The target, an SMI1/KNR4 family protein from Gammaproteobacteria: MLSQKVKQYLTNQGWWFDDASEDYKSALSKLGINQSSEMYEFYVHAEDGPTFYSRKKEIYQLGWFILNSDYELDLKRTHNSLGLSEEYIPLDSFEGEYGFFYNKETGEVAELSLGDKLEAFKAGNSQPRWKNYNAFIEWFFEL

The starting antibody, as heavy and light variable domains: VH: QITLKESGPTLVKPTQTLTLTCTVSGFSLSKAVIHWIRQPPGKALEWLGVINVLGKQYYNAAFMSRLTITKDNSKNQVVLTMNNMDPVDTATYYCARMIFSPLDEAYWGQGTLVTVSS VL: DIQMTQSPSSLSASVGDRVTITCKASQDIYKKLAWYQQKPGKAPKLLIYDASNRDTGVPDRFSGSGYGTDFTFTISSLQPEDIATYFCQQLKRAPFTFGQGTKLEIK

The two are predicted to dock like this:
Amino acid sequence: MLSQKVKQYLTNQGWWFDDASEDYKSALSKLGINQSSEMYEFYVHAEDGPTFYSRKKEIYQLGWFILNSDYELDLKRTHNSLGLSEEYIPLDSFEGEYGFFYNKETGEVAELSLGDKLEAFKAGNSQPRWKNYNAFIEWFFEL
Amino acid sequence: QITLKESGPTLVKPTQTLTLTCTVSGFSLSKAVIHWIRQPPGKALEWLGVINVLGKQYYNAAFMSRLTITKDNSKNQVVLTMNNMDPVDTATYYCARMIFSPLDEAYWGQGTLVTVSS
Amino acid sequence: DIQMTQSPSSLSASVGDRVTITCKASQDIYKKLAWYQQKPGKAPKLLIYDASNRDTGVPDRFSGSGYGTDFTFTISSLQPEDIATYFCQQLKRAPFTFGQGTKLEIK
Repeated sequence: MLSQKVKQYLTNQGWWFDDASEDYKSALSKLGINQSSEMYEFYVHAEDGPTFYSRKKEIYQLGWFILNSDYELDLKRTHNSLGLSEEYIPLDSFEGEYGFFYNKETGEVAELSLGDKLEAFKAGNSQPRWKNYNAFIEWFFEL
Repeated sequence: QITLKESGPTLVKPTQTLTLTCTVSGFSLSKAVIHWIRQPPGKALEWLGVINVLGKQYYNAAFMSRLTITKDNSKNQVVLTMNNMDPVDTATYYCARMIFSPLDEAYWGQGTLVTVSS
Repeated sequence: DIQMTQSPSSLSASVGDRVTITCKASQDIYKKLAWYQQKPGKAPKLLIYDASNRDTGVPDRFSGSGYGTDFTFTISSLQPEDIATYFCQQLKRAPFTFGQGTKLEIK
């Protein structure tokens, strides 16, 4: 269940919509996202155009990008170029060789940079930074 | 090689319906997003609308009462239909792919000038 | 709708000059701004995306900066082939609106 802090913040910003987007439900189902997850709840109800920004960082409105951009290229980069396993889904464009990745099997979110950080993660020598999507998105919005 | 090409009538009478076809090649339309933009002579570009990978349309509110965008993935075609044309709708019409992330690629058709006059 | 106000509307400069064009958004668009070059009778050509990133094959003399509402496009040393009209476009929220353009001429 998405945290009340996040829902209240989104409501105060005018970015929360009580009726879930059927288009975004379809988009997330295509990726195999668990319909009961807090991550799913966020993306089907929250929108401020194609992206959200905070902390001088930008993340996708994932439903929008799946439907309105070539998100398959982001997936190919994640799995082929960066070498992350197939359960990892990029949450942003990896601009500046830095980005956030959601594990759809565990619900964890990783913060990765190309180079030593990525290699240590792939070798099992570091852990995802956030235990679940609530922790990640509360951090992202500074809540 | 990626190309987009607009085709259709170059002259339309007031009140008539304009139909333009964007024919694409070099990529799969089923996985692509096509925007329509127009430019009245000597004026700024105007974003008209978009059709996404599911075939869902989003329109500029200024045009949405007259505008329909459809696509046929098997024919590699996206079709713009605009009803009740007026001389102020005289413009060059473009179909395009736009960049929303670094991995996207921008491509524009050459455009087609549509003149609305009696 | 987000309005994009571009200035100046026209500009005349000599080869080798530094040229600066600005774009102001009516709402915060973070860095979701593109710059285009359009030559007469041609479609716009993308030069800069996300305020500062050059598109593939765009010469280093073209650059962009800014975030929020105030954006700047710069040509560091004007070349004869840079005669064109330049437009900004915001990509933060539909409708994805354009600036009015800056017509650049060589003295």

Numbering runs sequentially along each chain, and residues belong to the target unless marked heavy or light. At the site, the heavy loops CDR-H1 and CDR-H2 met Leu67 and Asn68, while CDR-H3 lay against a surface including Tyr60, Trp64, Phe65 and Leu73. The light chain covered Pro50, Tyr53 and the acidic Asp48, Glu58 and Glu95. All structures and binding effects here were computed, not measured.

## Candidate 1: heavy position 101

The first variant, heavy Ser101→Thr, had weaker predicted binding than the starting baseline. This CDR-H3 residue kept its contact with Tyr60 and added one with Phe65. The extra contact did not explain the loss, though a branched side chain may have fitted awkwardly.

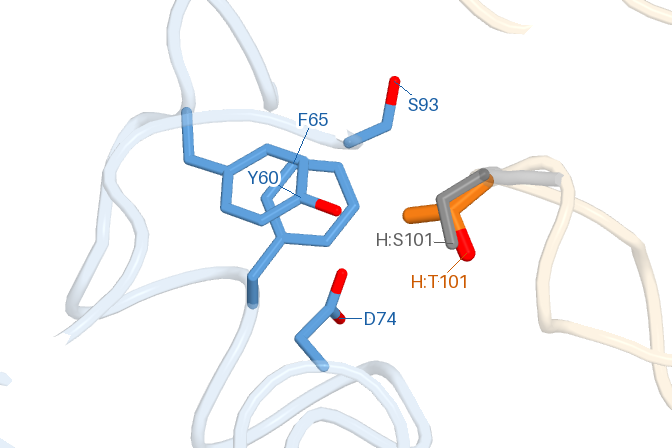
Heavy Ser101→Thr, with the old side chain gray, the new one orange, and target Tyr60, Phe65, Asp74 and Ser93 blue. In every panel, a dashed line is a polar contact in that particular model; only those that persist from model to model count as bonds in the text.

## Candidate 2: light position 92

Introducing light Lys92→Leu brought a decline in predicted binding. The CDR-L3 lysine had formed a salt bridge with Asp48, hydrogen-bonded to the backbones of Asp48 and Thr51, and rested against Tyr53. Leucine, whose side chain can make no polar bonds, only grazed Gly49, Pro50 and Thr51.

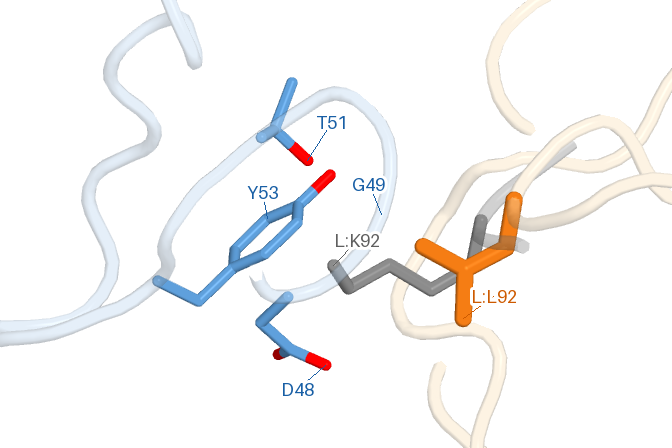
Light Lys92→Leu beside target Asp48, Thr51 and Tyr53.

## Candidate 3: heavy position 53

The consequence of heavy Val53→Lys was stronger predicted binding, and it became the baseline. Like valine, this CDR-H2 lysine lay against Leu67 and shared a backbone hydrogen bond with it. It also hydrogen-bonded to the backbones of Ile66 and Ser69 and formed a salt bridge with Glu72, so its reach and charged tip probably supplied the gain.

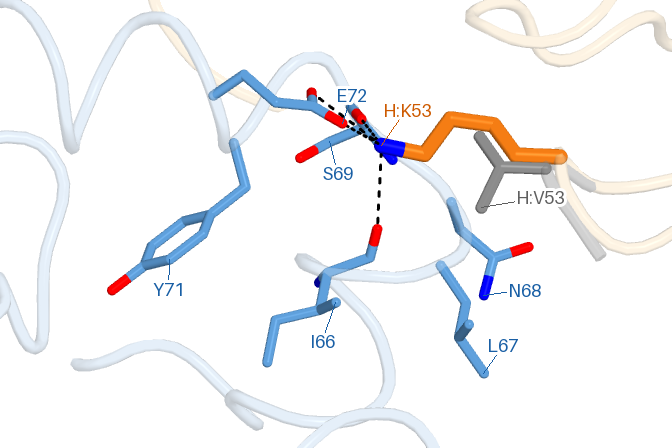
Heavy Val53→Lys with target Ile66, Leu67, Ser69 and Glu72.

## Candidate 4: heavy position 56

Incorporating heavy Lys56→Asn left predicted affinity about the same. In CDR-H2, lysine's packing against Asp23 gave way to a hydrogen bond with that residue, apparently an even trade. The baseline kept lysine.

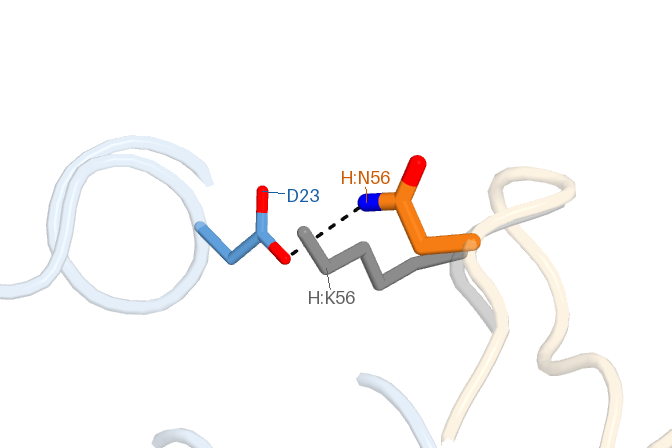
Heavy Lys56→Asn next to target Asp23.

## Candidate 5: heavy 31 and 97, light 96

With heavy Lys31→His + heavy Arg97→Tyr + light Phe96→Tyr, the antibody's modelled hold loosened sharply. Heavy position 31 only brushed Asp70 before and after, but heavy 97 in CDR-H3 lost its salt bridge to that residue. Light 96 retained just a glancing contact with Pro50, and heavy Leu103 came away from Leu73 and Asp74. The missing salt bridge was a plausible cause, although no mutation was tested alone.

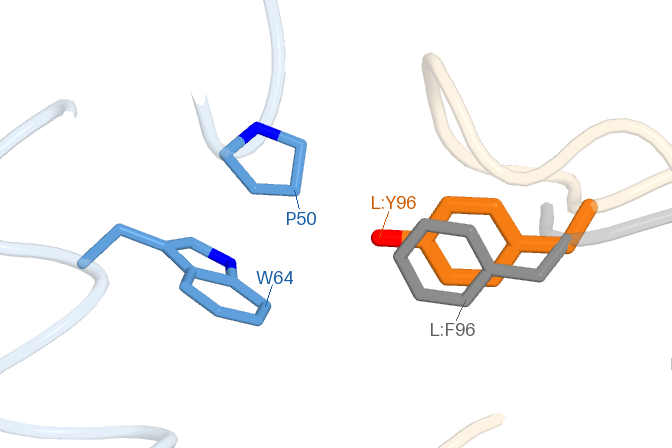
Light Phe96→Tyr near target Pro50 and Trp64.

## Candidate 6: light position 92

Against the baseline, the predicted outcome for light Lys92→His was a loss. Histidine hydrogen-bonded to Asp48 but lacked lysine's salt bridge, its bond to Thr51 and its contact with Tyr53. A shorter, mostly neutral side chain seemed insufficient even when polar.

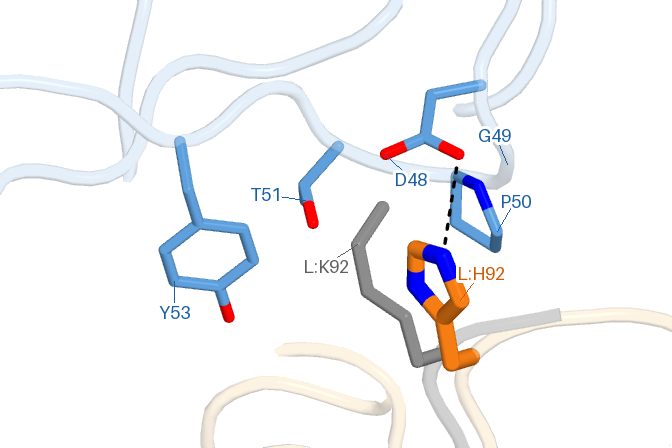
Light Lys92→His with target Asp48, Thr51 and Tyr53.

## Candidate 7: heavy position 101

Heavy Ser101→Thr was assessed again, now alongside heavy Lys53, and its predicted binding was weaker than the baseline's. Threonine once more touched both Tyr60 and Phe65, reinforcing the idea that the smaller serine suited this spot.

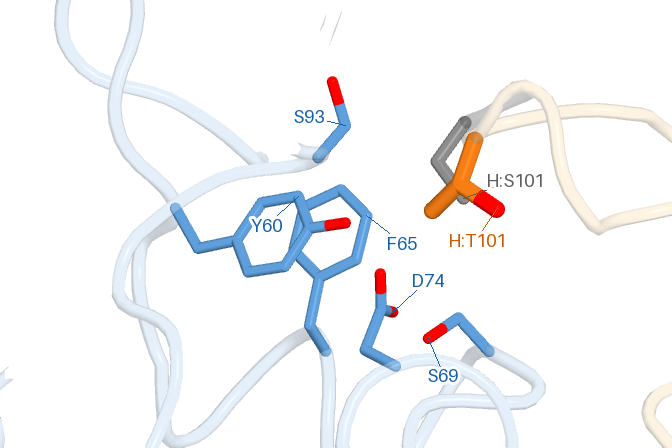
Heavy Ser101→Thr among target Tyr60, Phe65 and Ser69.

## Candidate 8: heavy 28, 58 and 98

Introducing heavy Ser28→Pro + heavy Tyr58→Lys + heavy Met98→Leu improved predicted binding, and all three joined the baseline. The tyrosine had skimmed Asp23 and Asn68, but none of the new residues, one per heavy loop, made a lasting target contact. Contacts therefore left the gain unexplained. Altered loop shape or added positive charge near an acidic target may have contributed.

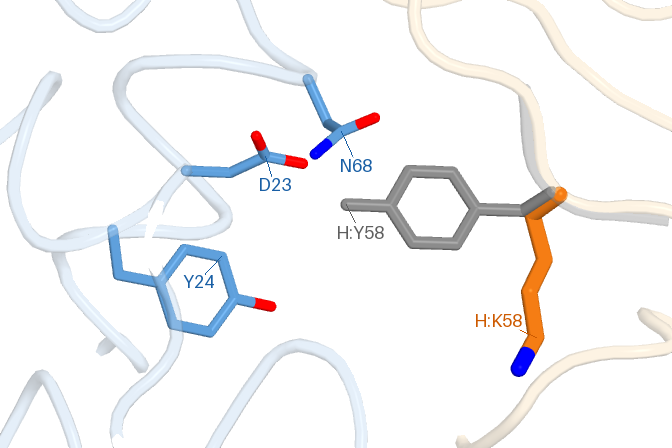
Heavy Tyr58→Lys with target Asp23, Tyr24 and Asn68.

## Candidate 9: heavy position 33

Heavy Val33→Ala resulted in strengthened predicted binding and was carried forward. This CDR-H1 residue still sat against Asn68, while heavy Asn52 gained a hydrogen bond to Asp23 and heavy Asp104 settled against Ser69. The smaller side chain may have let neighbouring loops draw closer.

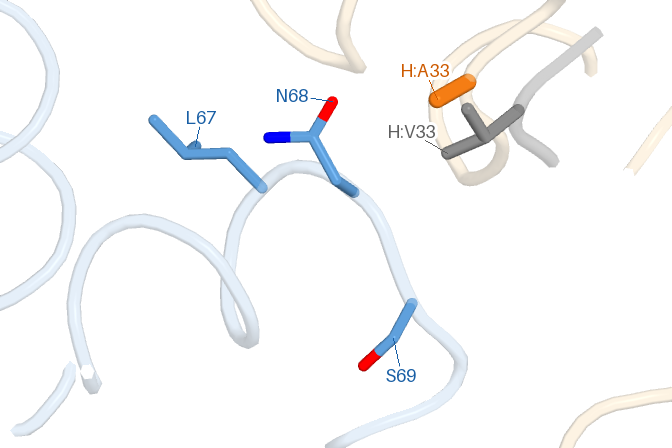
Heavy Val33→Ala beside target Leu67, Asn68 and Ser69.

## Candidate 10: heavy 54, light 91 and 92

Incorporating heavy Leu54→Lys + light Leu91→Tyr + light Lys92→Phe reduced predicted affinity. Heavy Lys54 stayed on Leu67 but left Asp23 and approached the target's similarly charged Lys30. Light 91 remained marginal at Pro50, while light Phe92 gave up lysine's bonds to Asp48 and Thr51. That echoed earlier losses at light 92, though the blame could not be apportioned.

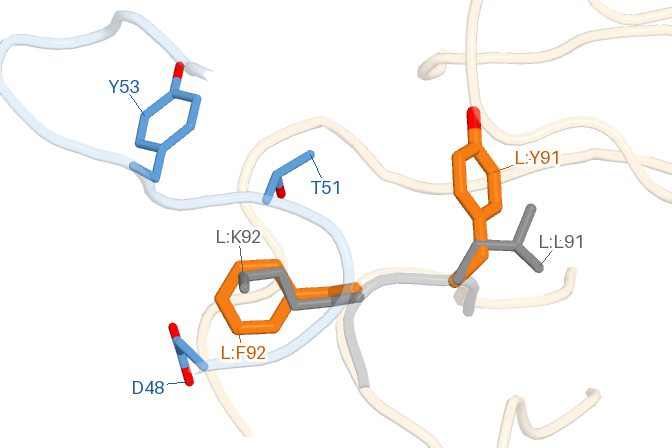
Light Leu91→Tyr + light Lys92→Phe near target Asp48, Thr51 and Tyr53.

## Candidate 11: heavy position 103

With heavy Leu103→Ile, the modelled hold was essentially unchanged, so leucine stayed. Isoleucine preserved CDR-H3's packing against Leu73 and Asp74 and also reached Asp70. Either hydrophobic shape appeared to serve.

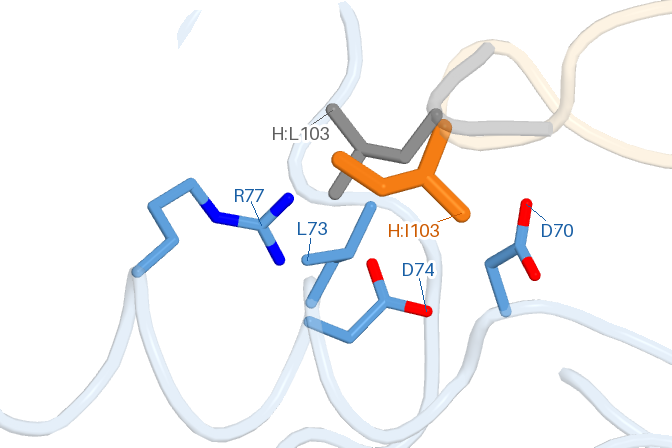
Heavy Leu103→Ile with target Asp70, Leu73 and Asp74.

## Candidate 12: heavy position 104

Compared with the baseline, heavy Asp104→Glu was a wash in predicted binding and was not kept. Both acids touched Ser69 and hydrogen-bonded to the Asp70 backbone while sitting near its negative charge. Glutamate added packing against Asp70, perhaps offset by heavy Asn52 and heavy Leu54 losing their Asp23 contacts.

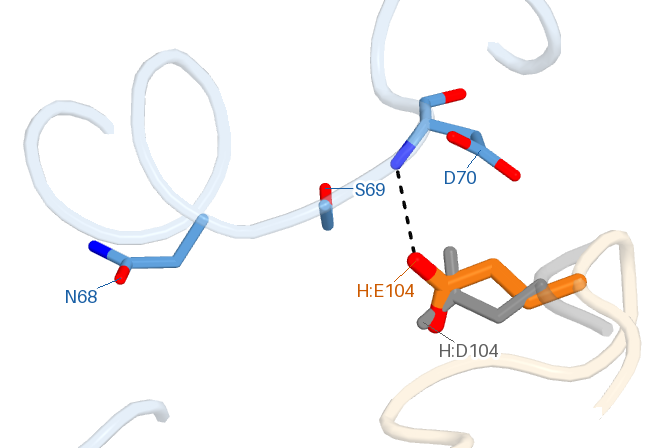
Heavy Asp104→Glu beside target Asn68, Ser69 and Asp70.

## Candidate 13: heavy 103 and 104, light 93

The variant heavy Leu103→Lys + heavy Asp104→Asn + light Arg93→Asn was predicted to bind more weakly than the baseline. Both CDR-H3 positions lost stable contact with the target, and light 93 lost its salt bridge to Asp48. Any of these losses could have mattered.

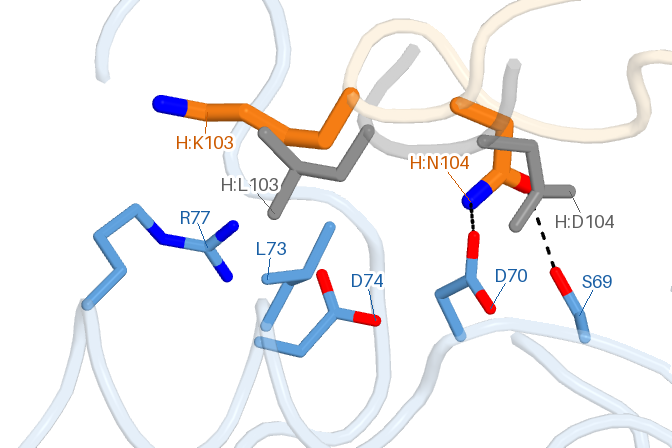
Heavy Leu103→Lys + heavy Asp104→Asn near target Ser69, Asp70, Leu73 and Asp74.

## Candidate 14: heavy position 102

Introducing heavy Pro102→Asn produced no clear shift in predicted binding. The CDR-H3 proline had leaned on Ser93, whereas asparagine hydrogen-bonded to its backbone. The two interactions seemed comparable, and proline remained.

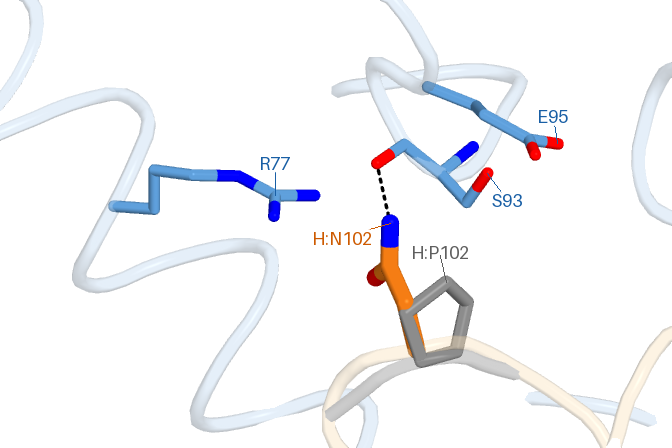
Heavy Pro102→Asn with target Arg77, Ser93 and Glu95.

## What this target wanted

The best design was candidate 9, predicted to bind far better than the start. Its mutations, all on the heavy chain, were Ser28→Pro + Val33→Ala + Val53→Lys + Tyr58→Lys + Met98→Leu.

Its sequence: VH: QITLKESGPTLVKPTQTLTLTCTVSGFPLSKAAIHWIRQPPGKALEWLGVINKLGKQKYNAAFMSRLTITKDNSKNQVVLTMNNMDPVDTATYYCARLIFSPLDEAYWGQGTLVTVSS VL: DIQMTQSPSSLSASVGDRVTITCKASQDIYKKLAWYQQKPGKAPKLLIYDASNRDTGVPDRFSGSGYGTDFTFTISSLQPEDIATYFCQQLKRAPFTFGQGTKLEIK

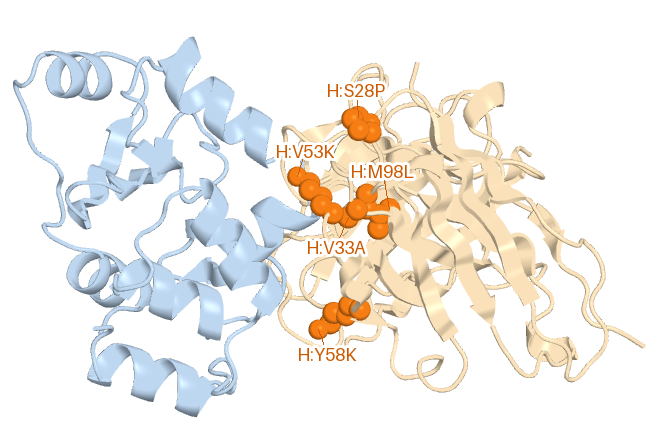
The final complex, with the target pale blue, the antibody pale orange and side chains differing from the start as orange spheres.

The predictions favored long, positive side chains facing the target's acids and exposed backbone: light Lys92 and light Arg93 at Asp48, heavy Arg97 at Asp70, and heavy Lys53 at Ile66 and Ser69. The two lysines had support from single mutations, the arginines only from combinations. The bridge from heavy Lys53 to Glu72 did not persist in the final model, suggesting that its backbone bonds were the steadier feature.

Untested heavy Phe100 and light Tyr30 supplied aromatic packing, and leucine or isoleucine served at heavy 103. Small residues were preferred at heavy 33 (alanine) and heavy 101 (serine), while heavy 56, 102 and 104 tolerated swaps that kept their target partners. The predictions argued against threonine at heavy 101, uncharged replacements for light Lys92, and combinations that sacrificed salt bridges and hydrophobic packing together.